Researcher: The binder covers a largely hydrophobic patch of helices and loops, edged with charged residues, on an ascorbate-specific PTS system EIIA component from Actinomycetota.

The target sequence: MADAGNAVVIDAVTGVPAGDWRAAITESCRPLLDAGAVTDRYPARCVELIEEHGPYVVLAPGLALAHARPEDGVKQLCLASATLAEPVEFGHADNDPVDLVLAFGSPDDAQHLGLLQALAEHLLTGLADTLRQSTDREQAIRALERVAHSVEQDAGDGT

The starting binder, a three-helix miniprotein: MSERERERRELERELEEFRRRAKKERGYSDSLINKVIRKIERWFEERGSDPLGFIIAILKILSI

Structure prediction before any mutation:
């Protein structure tokens, strides 16, 4: 029996205006919210976690990963990139300022861990540079689709 | 002690903290935790010291 149905919501946006890190997080989640992949709670929880834990989401120079938990309003698996119009300070000692935010959500714990690990692996092999260099929204979306596809292959092999 | 060995000890401490938080705070199963840890250890072994900060940041995200 094939798992036929679960489209991943993927988008890529550039020129995203943000006056501070809260706006950067909120606006980076906007494509996912507009597509119905997450509820309004999700970007709010992303912000709350950063307020609580500090800028732990800034993984590498210029790169932040906006996330919260499956129970924080995720409706379906989703991933978007947002290239900011101007770099934004998150308060990270080593990696500020941020110009690229990847936002994602997963509807359960297994998919959450799987997507984050797939994303990390692709980031280690050049995903961020690919996204920064993309001049075409469709090119950026295809790069993100490869991340999502690698999760599906790990979960779905056996047909 | 070499820089690589210091990095390995730091990673081991972060993996122990990840395991603790993943079990007690997020309720992840031992199977999921072990799968994550094996992937992280592979990344560390296959890549030099350059990605350690990234790996540690990923572990923090996974535990929150």
């Amino acid at each position: 029996m094939a798992d036929a149905g679960n489209a991943v919501v993927i988008d890529a946006v550039t020129g995203v205006p943000a006056g501070d890190w809260r706006a950067a997080i909120t606006e980076s989640c906007r494509p996912l919210l507009d597509a119905g992949a997450v509820t309004d709670r999700y970007p709010a929880r992303c912000v709350e976690l950063i307020e609580e834990h500090g800028p732990y989401v800034v993984l590498a120079p210029g790169l932040a990963l906006a996330h919260a938990r499956p129970e924080d309003g995720v409706k379906q698996l989703c991933l978007a990139s947002a290239t900011l119009a101007e770099p934004v300070e998150f308060g990270h000692a080593d990696n500020d300022p941020v110009d690229l935010v990847l936002a994602f959500g997963s509807p359960d714990d297994a998919q959450h861990l799987g997507l984050l690990q797939a994303l990390a692996e692709h980031l280690l092999t050049g995903l961020a540079d690919t996204l920064r260099q993309s001049t075409d929204r469709e090119q950026a979306i295809r790069a993100l689709e490869r991340v999502a596809h690698s999760v599906e292959q790990d979960a779905g092999d056996g047909t | 002690m070499s820089e690589r060995e210091r990095e390995r000890r730091e990673l081991e401490r972060e993996l122990e903290e990840f395991r603790r938080r993943a079990k007690k705070e997020r309720g992840y199963s031992d199977s999921l935790i072990n799968k994550v840890i094996r992937k992280i250890e592979r990344w560390f072994e296959e890549r030099g010291s350059d990605p350690l900060g990234f790996i540690i940041a990923i572990l923090k995200i996974l535990s929150i």

Modeller: All the structures and binding effects here are computed, and none is measured. Each mutant of the binder is compared with the reference, the best design so far.

Researcher: Binder Ile64 rests on target Leu49, His53 and Tyr56, and Arg47 on target Leu124; Glu25 and Ser29 make no steady contact. If we introduced Glu25Tyr, Ser29Pro, Arg47Lys and Ile64Ser, should we expect the binder to improve?

Modeller: No, expect a large decline. Ser64 keeps a backbone hydrogen bond to target Arg69 but loses the packing, and Lys47 only grazes Leu124. Lost hydrophobic contact is a plausible cause.

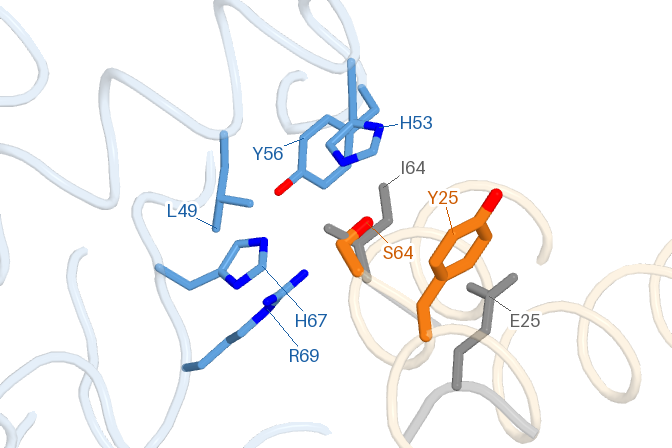
Ile64Ser and Glu25Tyr with target His53, Tyr56 and Arg69; old side chains are gray, new ones orange and target residues blue. Here and below, any dashes link polar atoms that lie close in one sampled model; the text goes by what most predictions agree on, which may be fewer bonds.

Researcher: Arg26, in the binder's first helix, forms a salt bridge with target Asp109 and lies against the like-charged Arg69. If Arg26Phe and Arg47Lys were made, would you call the result stronger or weaker?

Modeller: Weaker, by prediction. Phe26 still meets Arg69 but cannot pair with Asp109, and Lys47 again makes little contact. Either loss could matter.

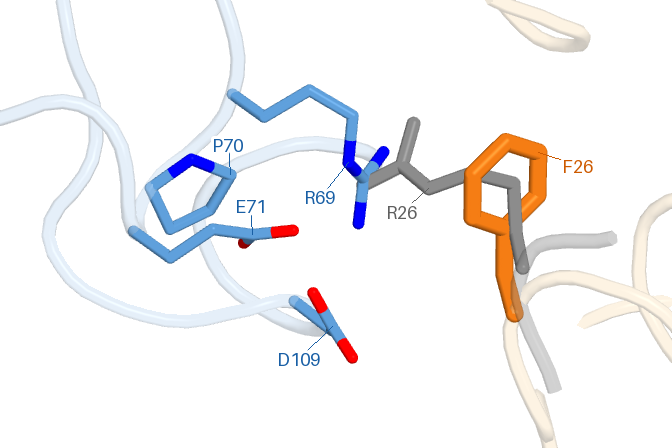
Arg26Phe with target Arg69, Glu71 and Asp109.

Researcher: Ile58, in the binder's third helix, contacts target Leu59 and Ala120. What happens to binding with Arg26Tyr and Ile58Ala?

Modeller: It likely falls sharply. Tyr26 gives up the salt bridge, and Ala58 hardly reaches Leu59, probably leaving a gap in the hydrophobic center.

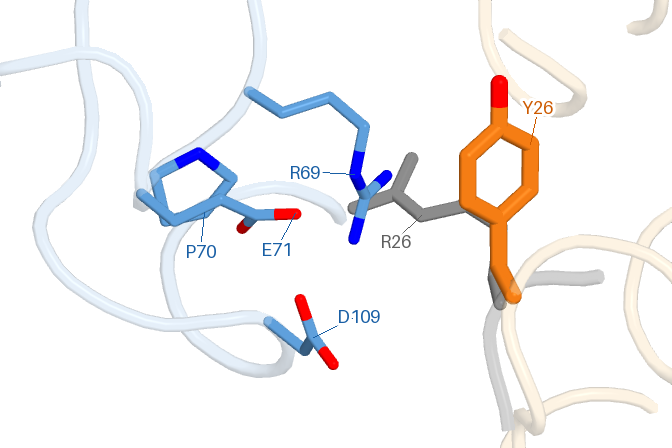
Arg26Tyr with target Arg69, Glu71 and Asp109.

Researcher: Binder Val36 touches target Leu113 and Gln117, Phe54 sits among Leu59, Ala120, Leu123 and Leu124, and Ile61 among Tyr56, Leu59, Leu65, His67 and Leu116. Should we expect improvement from Arg26Lys, Val36Lys, Phe54Asn and Ile61Asn?

Modeller: No, expect a steep decline, with no reliable binding position predicted. Three hydrophobic contact residues turn polar at once, which presumably removes much of the reason to dock.

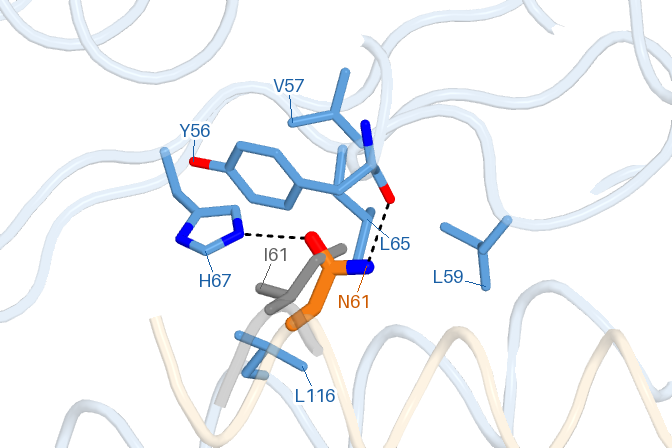
Ile61Asn with target Tyr56, Leu59, Leu65 and Leu116.

Researcher: At two of those same positions, would Arg26Glu and Phe54Tyr make a stronger or weaker binder?

Modeller: Weaker, in the model. Glu26 pairs with target Arg69 instead of Asp109. Tyr54 hydrogen-bonds to the backbone of target Ala120 but loses Leu123. The new polar bonds apparently don't repay what is lost.

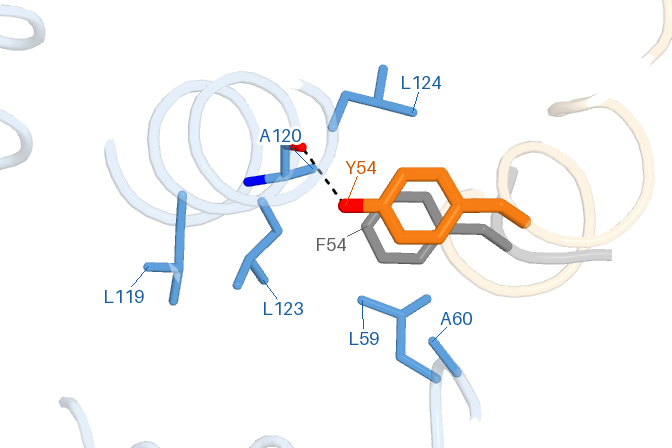
Phe54Tyr with target Leu59, Ala120, Leu123 and Leu124.

Researcher: Binder Leu32 lies on target Ala110 and Leu113. What happens to binding with Arg26Lys, Leu32Arg, Phe54Ile and Ile58Phe?

Modeller: It likely drops a long way. Phe58 reaches more of the target, but Lys26 loses the salt bridge, Arg32 leaves Ala110, and Ile54 leaves Ala120 and Leu123. Those losses may outweigh the gain.

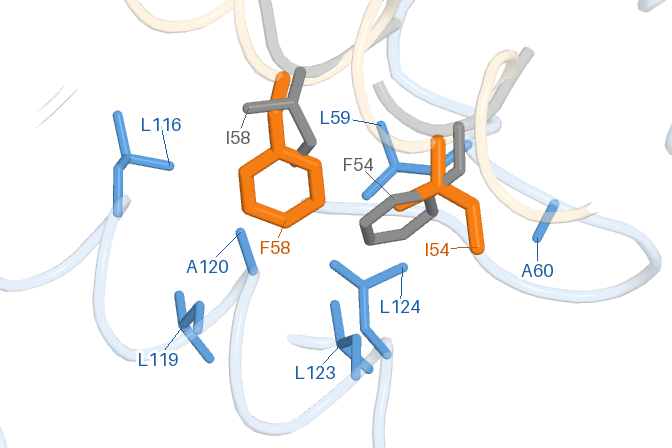
Phe54Ile and Ile58Phe with target Leu59, Leu116, Ala120 and Leu123.

Researcher: Trp43, in the binder's second helix, covers target Gln117, Ala120, Glu121 and Leu124. Should Trp43Asp with Ile61Lys improve the binder?

Modeller: No, expect a decline. Asp43 sits near the like-charged Glu121, Lys61 only brushes Tyr56 and Leu59, and the binder shifts position. Both charges seem poorly placed.

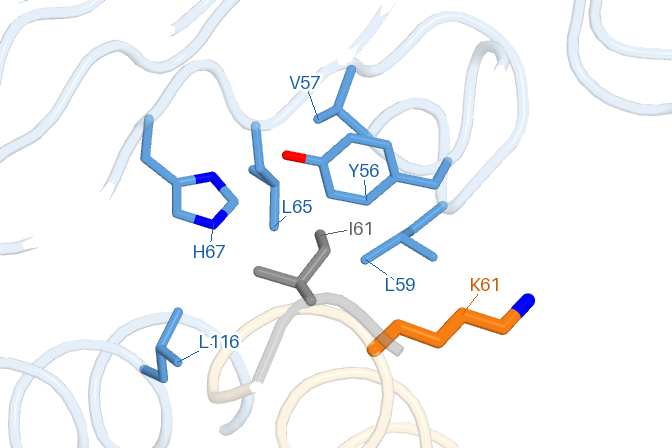
Ile61Lys with target Tyr56, Leu59, Leu65 and Leu116.

Researcher: Binder Lys60 has no steady contact with the target. If Trp43Leu and Lys60Arg were made, is the result stronger or weaker?

Modeller: Stronger, by prediction, and this becomes the reference. Leu43 covers less than tryptophan did, but Arg60 lies against target Tyr56 and hydrogen-bonds to the backbone of His53. That new anchor may explain the gain, though neither mutation appears alone.

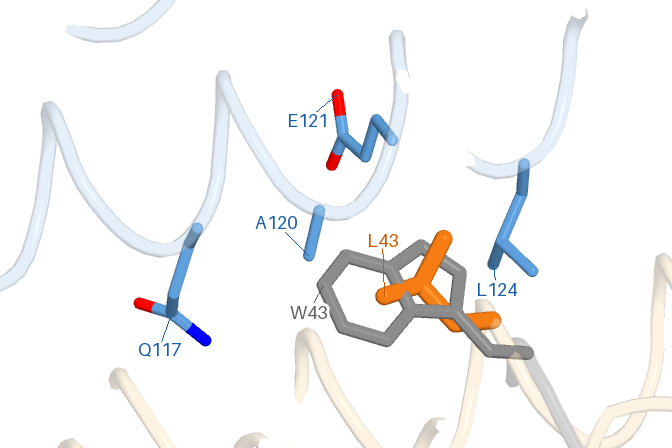
Trp43Leu with target Gln117, Ala120, Glu121 and Leu124.

Researcher: Binder Arg47 now hydrogen-bonds to the backbone of target Leu124, and Ile58 still meets Leu59 and Ala120. What happens with Arg47His and Ile58Phe?

Modeller: Binding likely goes up, and both mutations join the reference. His47 stays against Leu124 without the hydrogen bond, while Phe58 adds target Leu116 and Gln117. The ring probably fills the space better, suggesting that the earlier Phe58 mutant suffered from its other mutations.

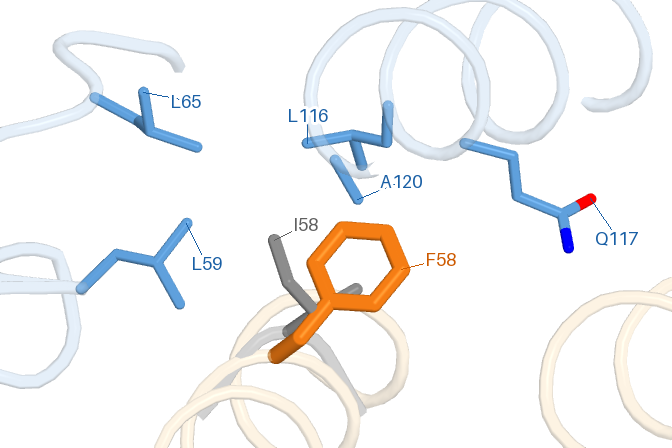
Ile58Phe with target Leu59, Leu116, Gln117 and Ala120.

Researcher: Binder Val36 rests on target Leu113 and Gln117, and Ile64 on His53 and Tyr56. Should we expect improvement from Val36Ser and Ile64Val?

Modeller: No, expect no meaningful change, so the reference stays. Val64 keeps the same partners. Ser36 loses its packing but retains a backbone hydrogen bond to Gln117, so that packing may contribute little.

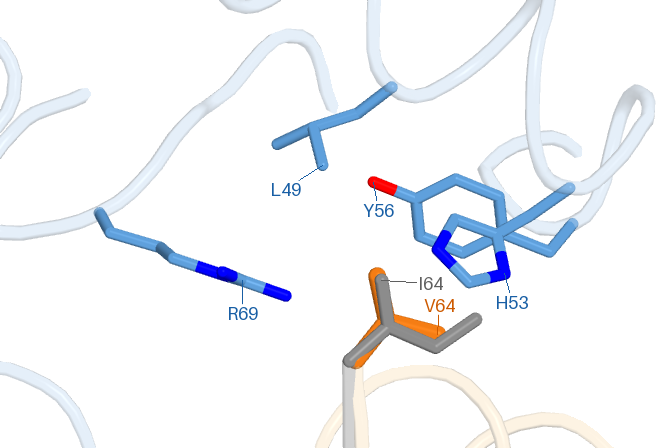
Ile64Val with target His53, Tyr56 and Arg69.

Researcher: Tyr28, in a binder loop, lies over target Asp109 and Leu113, and Phe54 remains in its leucine-lined site. Would Tyr28Val with Phe54Tyr be stronger or weaker?

Modeller: Much weaker, the model says. Val28 scarcely reaches either partner, and Tyr54 again trades Leu123 for a hydrogen bond to Ala120. The shorter side chain and the added hydroxyl could both be costly.

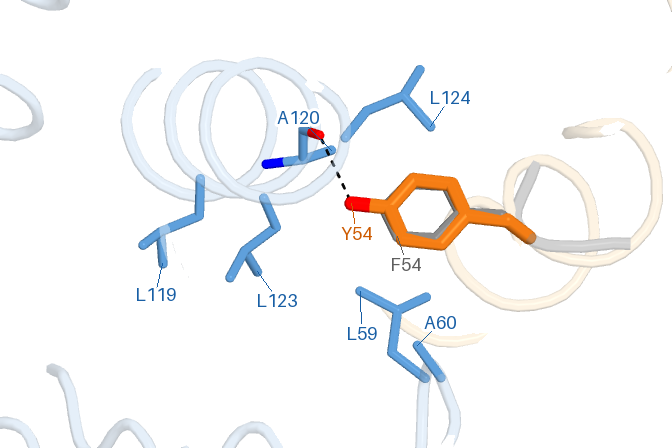
Phe54Tyr with target Leu59, Ala120, Leu123 and Leu124.

Researcher: Binder Leu43 now touches target Glu121 and Leu124. What happens if Leu43Met joins Tyr28Met, Phe58Tyr and Ile64Leu?

Modeller: Binding likely goes far down. Met43 adds target Ala120 and Leu64 keeps its partners, but Met28 loses Asp109, and Tyr58 leaves Leu59 while hydrogen-bonding to Gln117. The changes at 28 and 58 are my suspects.

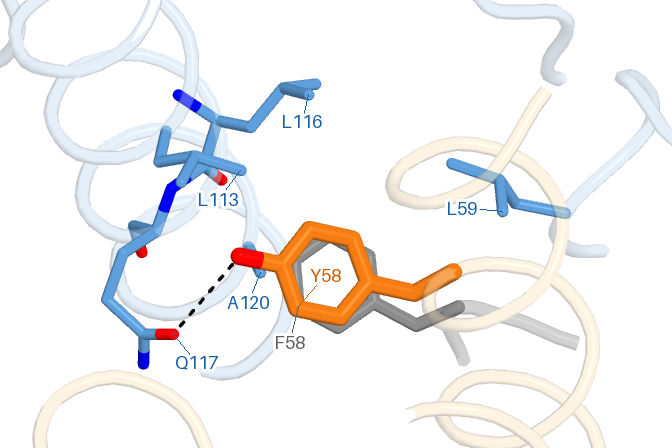
Phe58Tyr with target Leu59, Leu116, Gln117 and Ala120.

Researcher: Binder Glu12 makes no steady contact, Lys35 grazes target Gln117 and Asp154, Ala57 grazes Leu59, and Leu62 sits on Leu113 and Leu116. Should Glu12Met, Lys35Ser, Ala57Arg and Leu62Val improve things?

Modeller: Yes, improvement is expected, and all four enter the reference. Arg57 lies along Leu59 and hydrogen-bonds to its backbone, and binder Lys39 regains a salt bridge with target Glu121. These may outweigh the looser fit of Val62. Met12 and Ser35 touch little or nothing.

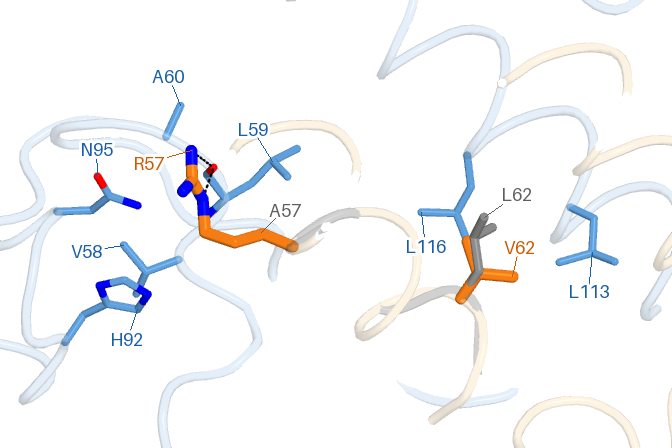
Ala57Arg and Leu62Val with target Leu59, Leu113 and Leu116.

Researcher: Gly53 and Ile55, in the binder's third helix, have no steady target contact. Would Gly53Pro and Ile55Leu make it stronger or weaker?

Modeller: Neither; predicted binding is comparable, and the reference stays. Pro53 remains clear of the target and Leu55 only skims Leu124, so the interface is probably little altered.

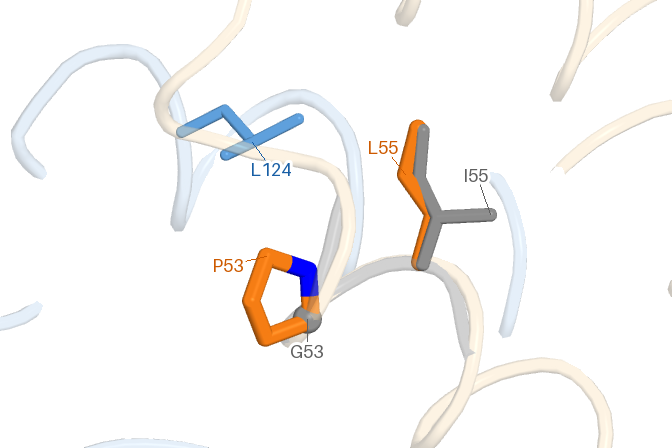
Ile55Leu and Gly53Pro with target Leu124.

Researcher: Binder Phe58 now contacts target Leu116, Gln117 and Ala120, and Leu43 is still on Glu121 and Leu124. What happens with Leu43Trp and Phe58Leu?

Modeller: Binding likely falls steeply. Trp43 recovers its broad coverage, but Leu58 holds only Ala120, and binder Lys39 loses its bridge to Glu121. Extra bulk at 43 seems not to replace the ring at 58.

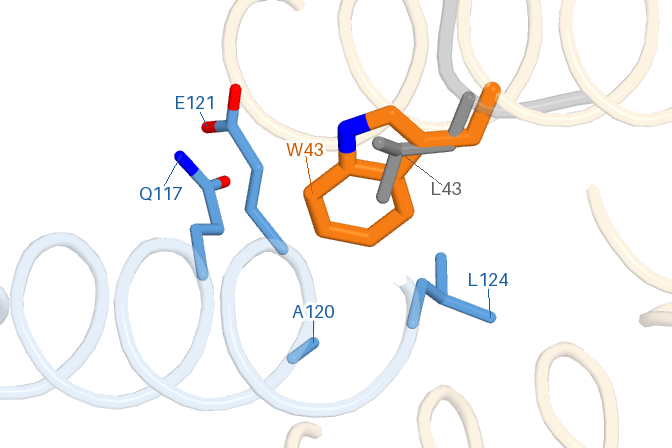
Leu43Trp with target Gln117, Ala120, Glu121 and Leu124.

Researcher: Binder Lys39 pairs with target Glu121 and Asp154, and Ile64 remains on His53 and Tyr56. Should we expect improvement from Lys39Ser and Ile64Trp?

Modeller: No, expect a large decline. Ser39 forfeits both salt bridges. Trp64 keeps its partners, but binder Arg60 loses hold of those same two residues, perhaps crowded out by the large ring.

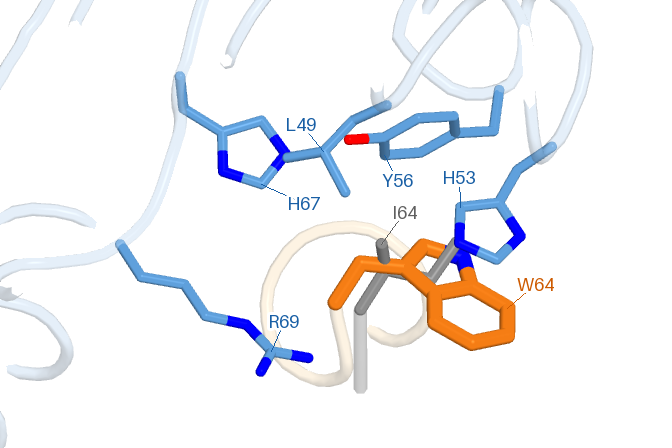
Ile64Trp with target His53, Tyr56 and Arg69.

Researcher: Arg8 and Glu16, in the binder's first helix, make no steady contact. Would Arg8Lys and Glu16Ala be stronger or weaker?

Modeller: Neither, by prediction, presumably because the new side chains also stay off the target. The reference is unchanged.

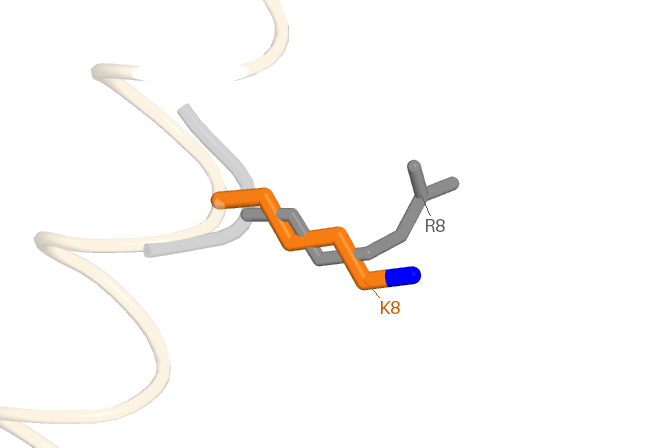
Arg8Lys, with no target residue near enough to draw.

Researcher: Which design comes out best overall?

Modeller: The one carrying Glu12Met, Lys35Ser, Trp43Leu, Arg47His, Ala57Arg, Ile58Phe, Lys60Arg and Leu62Val. It is predicted to be far better than the start, with a confidently modelled interface.

Its sequence: MSERERERRELMRELEEFRRRAKKERGYSDSLINSVIRKIERLFEEHGSDPLGFIIRFLRIVSI

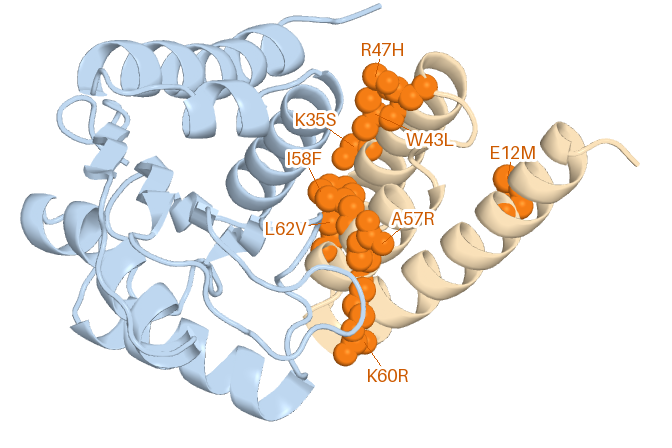
The final complex, with the target pale blue, the binder pale orange and side chains that differ from the start as orange spheres.

Researcher: So what does this target want from a binder?

Modeller: The mutations came in groups, so single positions are inferences. The predictions favor a hydrophobic center on the binder's third helix: Phe54 and Phe58 against the target surface formed by Leu59, Leu116, Ala120, Leu123 and Leu124, with Ile61 on Tyr56 and Leu59. Isoleucine or valine at 64 suits target His53 and Tyr56, leucine suffices at 43, and Tyr28 and Leu32 cover target Leu113.

Around that center they favor long, positively charged binder side chains: Arg26 for target Asp109 and Glu71, Lys39 for Glu121 and Asp154, and Arg57 and Arg60 for the backbone of Leu59 and His53.

They argue against replacing Arg26 or Tyr28, shrinking 54 or 58, making 61 polar, or putting an acid at 43 beside target Glu121. Tyrosine at 54 or 58 also appears only in mutants predicted to be weaker, despite the hydrogen bonds it adds.